Client: This site on the flagellar protein FliS mixes oily side chains with charges and a stretch of loop backbone. How does a small binder cover the oily parts without stranding the polar ones?

The target is: MEGYKKYMEDEIMTNHPVENTILMYENCIKRLRVVKKYYQDFKFSQADEELERVEQILAELKMQVNESVDLELAKNLYGLYDYILAELFKIHKLRIIEPIANIEGILKDLIEGFRGAMKNAE

The starting binder, 93 residues long, is: MSYKIKVPGNPKANEFFEEVIEVIKKHLERAEEKGKSKKEILEIFEKLKESQEELLEILLPFFAKSEEEREELKKILENILDKFKKEIEEKPN

The two are predicted to dock like this:
């Protein structure tokens, strides 16, 4: 996460709407918690709607990565989002819950990184 | 009952079938622990079956090159799923 801190600080300095990115991460976490509850109650169809929404949010986050800040770090961020999407595929198709905790952890670390970078920038 | 699956020369397909069996077992055991009826457990099973059938269709090109091999893998999944269904149907309500 140290390499991502530099990327996040530079993103903020280029006037990117970081608050929207944080809200997108928070939305994903909230929906994944709902997916876990739906799976625990065997409500697989209801969970699918939430999973599709998380997948859409991740695809949008991928499109918003700013390569002009640092191409190497942008590539690493693409890889992180691709990892999350692959884990979402397992949750969605295999109907397993276990990957949700790891995805939440990753998203929480990203939120904390952007919030810390915003404080340092202003 | 033991679900022993061996597709000769196809370790990726064997891993898939082992995971299907494990996932279905976990959900059905949890449904029983929560006191679900036989009818409710069959409904849960049918949704799991649909998910695993869809997943195999996506993975078939990666598991097998020939149509004959692909049909064999589909039959194996069908047999796994039929065994689960029979086990549920044989349970007391």
């Amino acid at each position: 996460m140290e390499g991502y801190k530099k990327y996040m600080e530079d993103e903020i300095m280029t006037n990117h709407p970081v608050e929207n990115t944080i809200l997108m991460y928070e939305n994903c976490i909230k929906r994944l918690r709902v997916v876990k509850k739906y799976y625990q109650d065997f409500k697989f169809s209801q969970a699918d709607e939430e999973l599709e929404r998380v997948e859409q949010i991740l695809a949008e986050l991928k499109m918003q990565v700013n390569e002009s800040v640092d191409l190497e770090l942008a590539k690493n961020l693409y890889g992180l989002y691709d990892y999350i999407l692959a884990e979402l595929f397992k949750i969605h198709k295999l109907r397993i819950i276990e990957p949700i905790a790891n995805i939440e952890g990753i998203l929480k670390d990203l939120i904390e990184g952007f919030r810390g970078a915003m404080k340092n920038a202003e | 009952m033991s679900y022993k699956i061996k597709v000769p020369g196809n370790p990726k397909a064997n891993e898939f079938f082992e995971e299907v069996i494990e996932v279905i077992k976990k959900h059905l055991e949890r449904a029983e622990e929560k006191g679900k009826s036989k009818k409710e457990i069959l409904e849960i099973f049918e949704k799991l079956k649909e998910s695993q059938e869809e997943l195999l269709e996506i993975l078939l090109p990666f598991f097998a090159k020939s149509e004959e091999e692909r049909e064999e893998l589909k039959k194996i999944l069908e047999n796994i799923l039929d065994k689960f269904k029979k086990e549920i149907e044989e349970k007391p309500n």

Consultant: It approaches with two helices, and we can examine their side chains step by step. Every structure and every effect on binding here is computed, not measured. Each step alters the template, meaning the best design so far.

Client: Take E19→M, V23→T and I58→E. In the first helix, E19 touches the target's L94, and V23 its L94 and I96; in the second, I58 meets its F89. Are the changes likely to harm binding?

Consultant: No, they are predicted to help, and this becomes the template. M19 lies against the target's K90 and L94, T23 keeps I96, and E58 only grazes K93. The binder's F16 and K26 also pick up the target's L94 and E98. Methionine plausibly suits a leucine neighbour better than glutamate does, but the three changes share the credit.

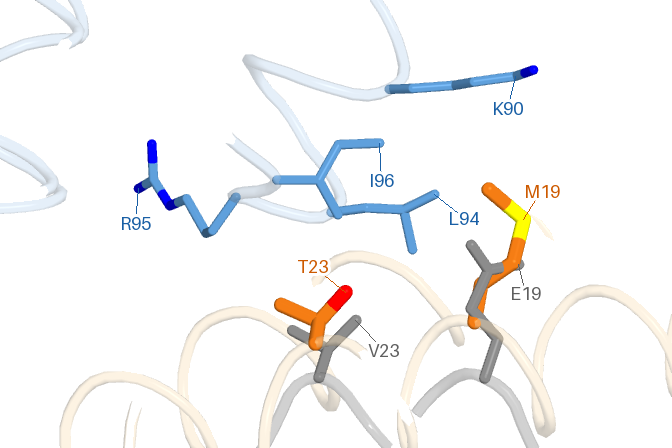
V23→T and E19→M beside the target's K90, L94, R95 and I96, with old side chains gray, new ones orange and target residues blue. The close-ups each come from a single predicted structure, whose polar contacts are dashed; the description keeps to bonds found in a majority of the models.

Client: K26 forms a salt bridge with the target's E98, K36 sits in a loop against its F42, and E58 grazes its K93. Do K26→Q, K36→R and E58→A compromise binding?

Consultant: Yes, severely, by prediction: no reliable bound arrangement emerges. Glutamine cannot supply the charge that pairs with E98, which may contribute.

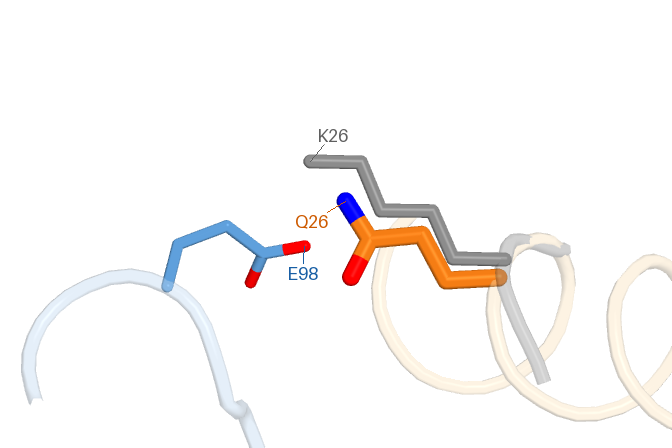
K26→Q near the target's E98, with the variant laid onto the template's pose.

Client: F16 rests on the target's L94, and A31 on its F42. With F16→G and A31→Y, does the binder hold on as well?

Consultant: No, its predicted hold is far weaker, and its placement is uncertain. Glycine removes an oily contact and tends to loosen helices, while tyrosine may crowd F42.

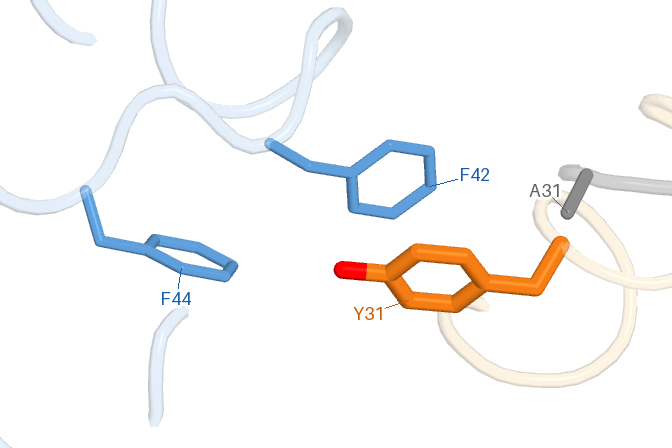
A31→Y beside the target's F42 and F44.

Client: Do K36→R and E58→Q, at the positions touching the target's F42 and K93, leave binding intact?

Consultant: No, they impair modelled binding. R36 still meets F42 and Q58 still brushes K93, while the binder's K26 loses some contact with the target's E98. Those small shifts don't clearly explain the decline.

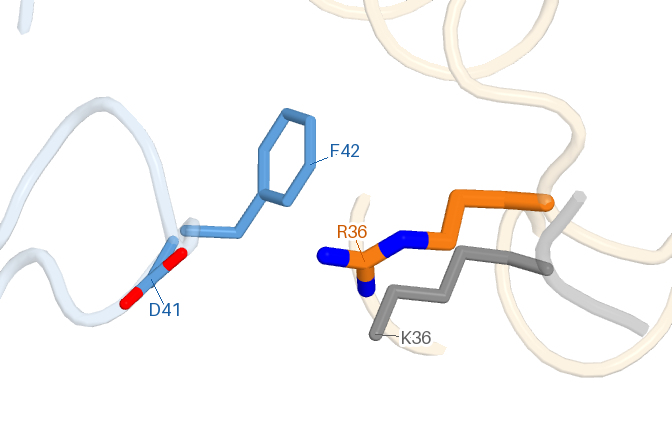
K36→R beside the target's D41 and F42.

Client: R30 hydrogen-bonds to the backbone of the target's Y39 and Q40. K34 bonds to that Q40 backbone too and pairs with D41, and both touch F42. Does binding rise after R30→Q and K34→H?

Consultant: No, it is predicted to fall steeply, leaving no dependable pose. Two long, positive hydrogen-bond donors become shorter and largely neutral, so they probably serve those oxygens poorly.

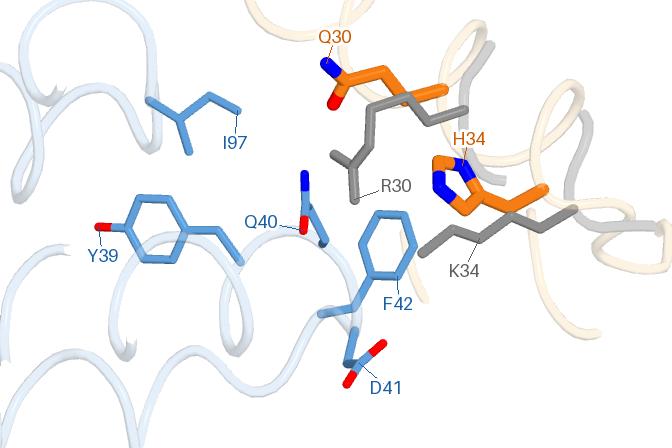
R30→Q and K34→H near the target's Y39, Q40, D41, F42 and I97.

Client: H27 touches the target's F44 and I97 and hydrogen-bonds to its R95 backbone. The binder's I44 meets the target's F42, and R30 has its backbone bonds. Are H27→F, R30→Q and I44→F likely to be harmful?

Consultant: Yes, very harmful in the prediction, which finds no convincing complex. Phenylalanine keeps a ring at 27 but cannot make histidine's hydrogen bond, one possible cause among three.

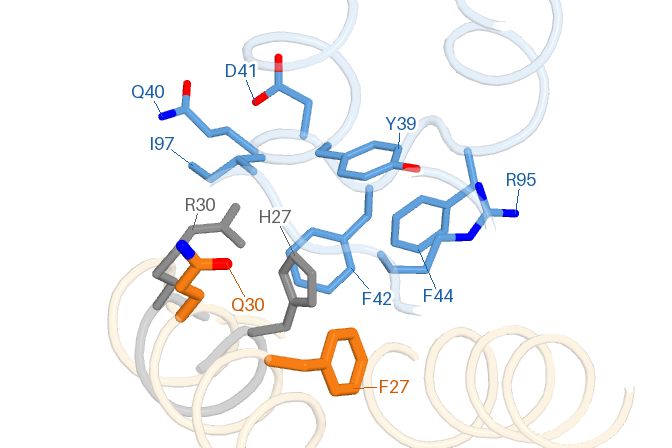
R30→Q and H27→F near the target's Y39, Q40, D41, F42, F44, R95 and I97.

Client: F16 touches the target's L94, K26 its E98, and L55 its K93 and L94. Do F16→I, K26→Y and L55→E compromise binding?

Consultant: Yes, the computed loss is large, and the binder has no settled position. Tyrosine gives up the salt bridge, and glutamate brings a charge beside oily L94; either could be costly.

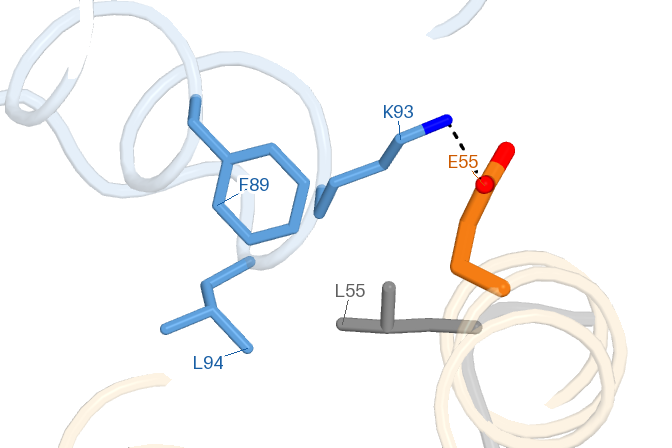
L55→E near the target's F89, K93 and L94.

Client: Q52 hydrogen-bonds to the target's L94 backbone, while K26 meets its E98 and I44 its F42. Does the variant with K26→R, I44→L and Q52→L hold on as well?

Consultant: No, it is expected to hold far less well, with no trustworthy docking. Two changes look conservative, though shape may matter. Leucine at 52 certainly cannot make the side-chain hydrogen bond.

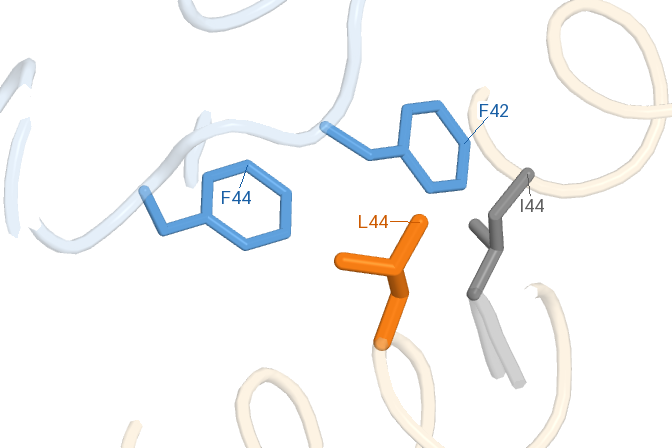
The binder's I44→L near the target's F42 and F44.

Client: T23 touches the target's I96, and H27 and Q52 bond to its backbone at R95 and L94. Do T23→V, H27→F and Q52→L leave binding intact?

Consultant: No, predicted binding suffers badly and the pose is unresolved. Valine was at 23 in the starting design, so I suspect the loss of two neighbouring backbone bonds more. An oilier face need not fit better.

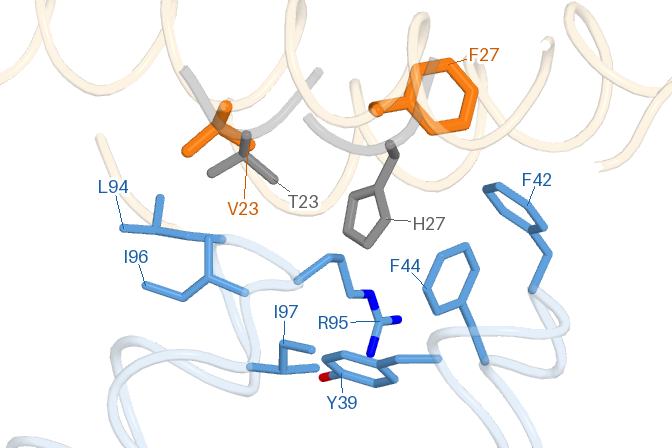
H27→F and T23→V near the target's Y39, F42, F44, L94, R95, I96 and I97.

Client: K26, K34 and K36 meet the target's E98, D41 and F42, respectively. Does binding rise after K26→S, K34→N and K36→V?

Consultant: No, it drops sharply in the prediction, and no clear binding mode remains. Two salt bridges become impossible at once, and the shorter side chains may also leave F42 less covered.

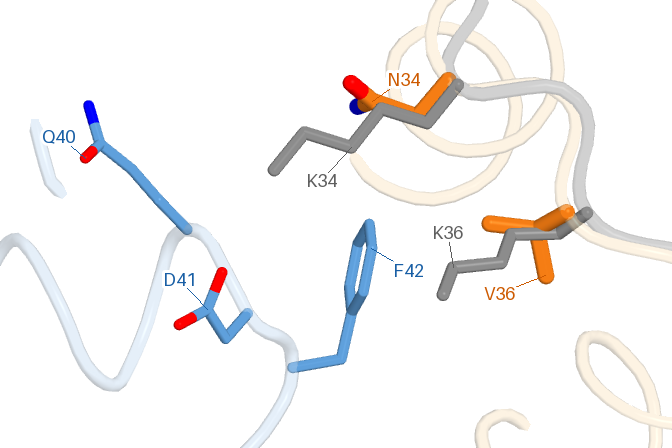
K34→N and K36→V near the target's Q40, D41 and F42, with the variant laid onto the template's pose.

Client: M19 touches the target's K90 and L94, I44 its F42, and E58 just reaches its K93. Are M19→R, I44→E and E58→D likely to do harm?

Consultant: Yes, great harm is predicted, and the binder cannot be placed with confidence. Two oily contacts become charged, and burying those charges against leucine and phenylalanine would probably be expensive.

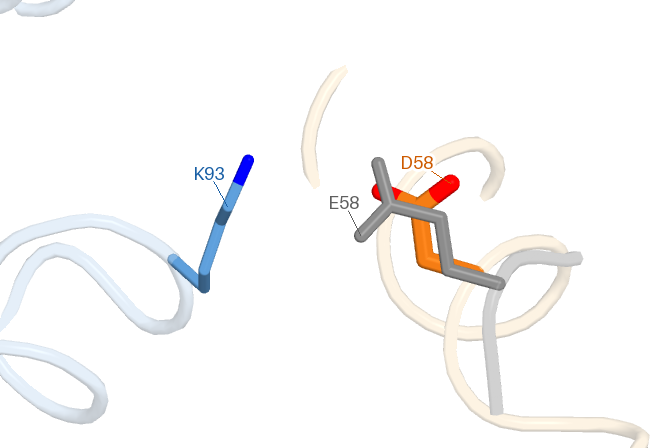
E58→D near the target's K93, with the variant laid onto the template's pose.

Client: T23 meets the target's I96, A31 its F42, and K34 its Q40, D41 and F42. Do T23→Q, A31→S and K34→Q compromise binding?

Consultant: Yes, heavily, and the modelled arrangement is unreliable. Glutamine may be too long at 23, and serine adds a hydroxyl beside an aromatic ring, but nothing separates these effects from the change at 34.

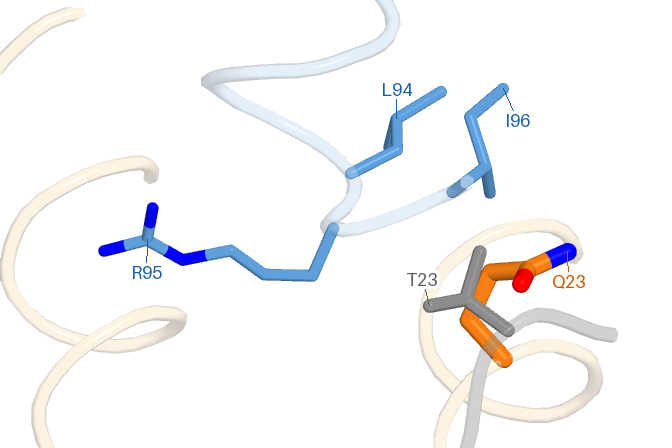
T23→Q near the target's L94, R95 and I96.

Client: A31 touches the target's F42, L48 its F44, and L55 its K93 and L94. With A31→V, L48→V and L55→F, does the binder hold on as well?

Consultant: No, its predicted hold weakens. All three keep their partners, and F55 adds the target's F89. However, the binder's F16 leaves L94, and K26 loses its salt bridge to E98. The altered bulk may shift how the helices sit.

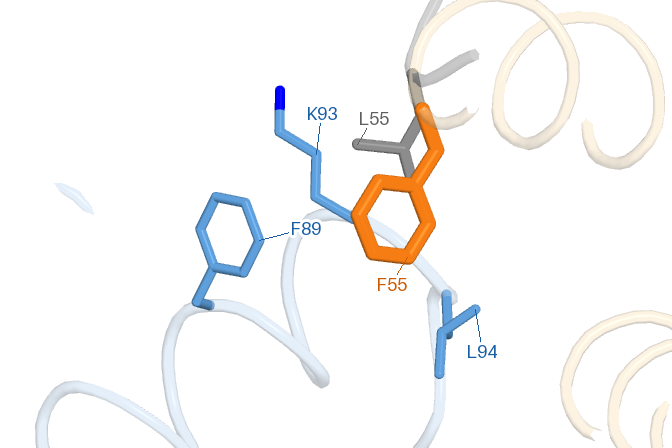
L55→F beside the target's F89, K93 and L94.

Client: F16 meets the target's L94, T23 its I96, and H27 its F44, R95 and I97. Do F16→K, T23→I and H27→G leave binding intact?

Consultant: No, the predicted damage is severe, with no credible pose. Glycine strips out both the ring and its hydrogen bond, and lysine is probably a poor partner for L94.

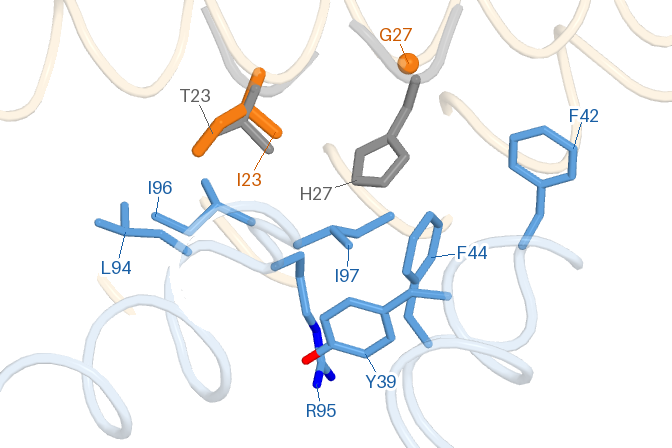
T23→I and H27→G near the target's Y39, F42, F44, L94, R95, I96 and I97, with the variant laid onto the template's pose.

Client: T23 lies on the target's I96, and E58 skims its K93. Does binding rise after T23→D and E58→I?

Consultant: No, computed binding falls a long way, and the docking is uncertain. Isoleucine at 58 merely restores the starting residue, so aspartate's charge against oily I96 is the likelier culprit.

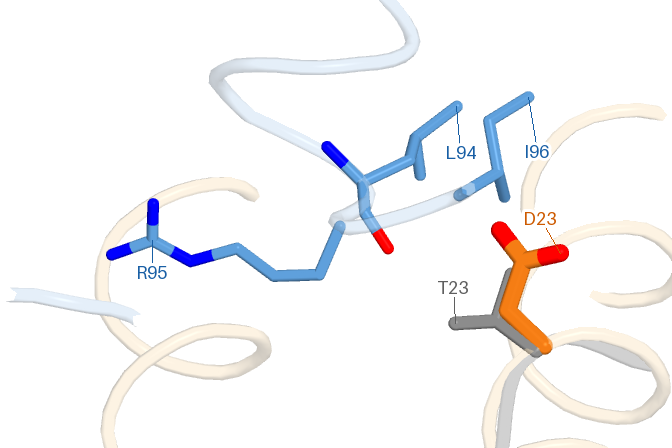
T23→D near the target's L94, R95 and I96, with the variant laid onto the template's pose.

Client: K34 engages the target's Q40, D41 and F42, and S51, in the second helix, hydrogen-bonds to its R95. Are K34→Q and S51→D likely to be harmful?

Consultant: No, they are predicted to be beneficial, and we have a new template. D51 forms a salt bridge with R95, while Q34 keeps only the F42 contact. The new charge pair plausibly outweighs the lost bonds, although neither change appears alone.

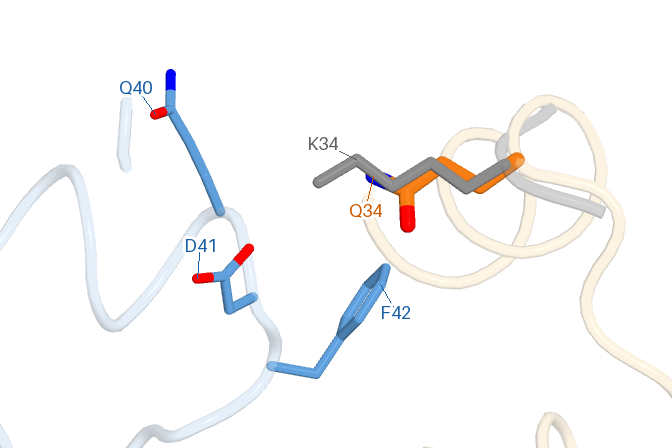
K34→Q beside the target's Q40, D41 and F42.

Client: M19 now touches the target's L94, and R30 still bonds to its Y39 and Q40 backbone. Do M19→I and R30→M compromise binding?

Consultant: Yes, greatly, according to the prediction. I19 keeps L94, and M30 lies against Q40 and F42, but both backbone bonds vanish. The binder's H27 also trades the target's I97 for F42. Methionine seems to replace arginine's packing without replacing its polar tip.

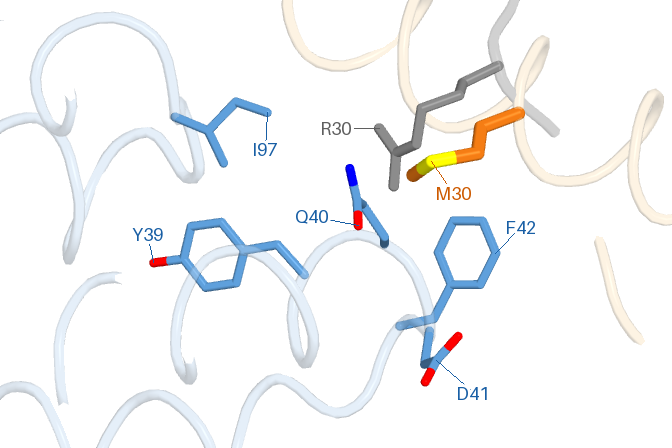
R30→M beside the target's Y39, Q40, D41, F42 and I97.

Client: Q34 touches the target's F42, L55 its K93 and L94, and L56 has no lasting target contact. With Q34→K, L55→A and L56→F, does the binder hold on as well?

Consultant: Yes, and it is predicted to hold better, so this becomes the template. K34 regains the Q40 backbone bond and the D41 salt bridge, now alongside D51. A55 keeps both partners, the binder's Q52 bonds to the L94 backbone, and F56 makes no consistent contact. Restored bonds and a closer fit at 55 could both contribute.

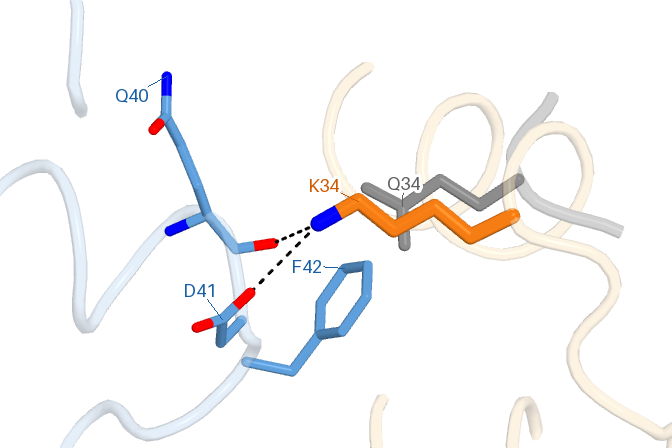
Q34→K beside the target's Q40, D41 and F42.

Client: M19 meets the target's K90, L94 and I96, K36 its F42, and A55 its K93 and L94. Do M19→F, K36→R and A55→M leave binding intact?

Consultant: No, they impair it badly in the prediction. R36 gains a salt bridge to the target's D41 and M55 reaches F89, but F19 keeps only L94. The binder's F16, T23 and K26 lose contacts with L94, I96 and E98. Extra bulk may displace the first helix, costing more than the new contacts repay.

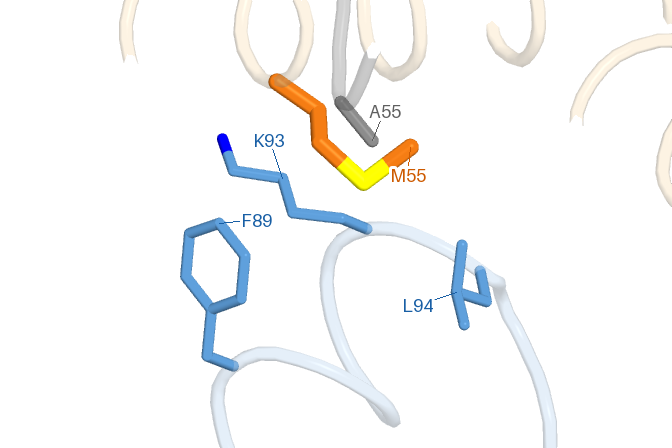
A55→M beside the target's F89, K93 and L94.

Client: Which design is best overall?

Consultant: The template from step 18, carrying E19→M, V23→T, S51→D, L55→A, L56→F and I58→E. It is predicted to bind far better than the start, with a confidently modelled interface.

Its sequence is: MSYKIKVPGNPKANEFFEMVIETIKKHLERAEEKGKSKKEILEIFEKLKEDQEEAFEELLPFFAKSEEEREELKKILENILDKFKKEIEEKPN

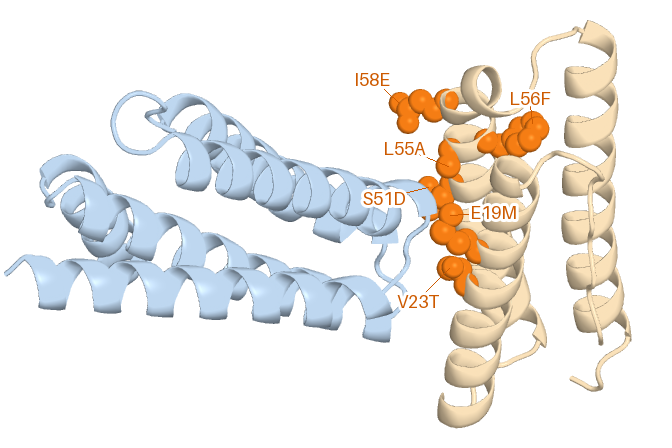
The whole final complex, with the target pale blue, the binder pale orange and side chains that differ from the start as orange spheres.

Client: So what does this target want from a binder?

Consultant: The predictions favor two covered oily patches, edged with polar bonds. The target's L94 and I96 take the binder's F16, flexible M19, compact T23 and small A55. Its F42 and F44 take A31, I44, L48, the H27 ring and the carbon chains of nearby lysines.

Around these, the favored binder offers hydrogen-bonding side chains to the target's backbone: R30 to Y39 and Q40, H27 to R95, and Q52 to L94. It also matches charges, with K26 for the target's E98, D51 for R95 and K34 for D41, though that last pair can be given up in an improved design.

The predictions argue against charges facing the oily patches, purely oily replacements for the backbone-bonding residues, and extra bulk at 19, 31 or 55. Since the changes always come in groups, these are inferred preferences for each position.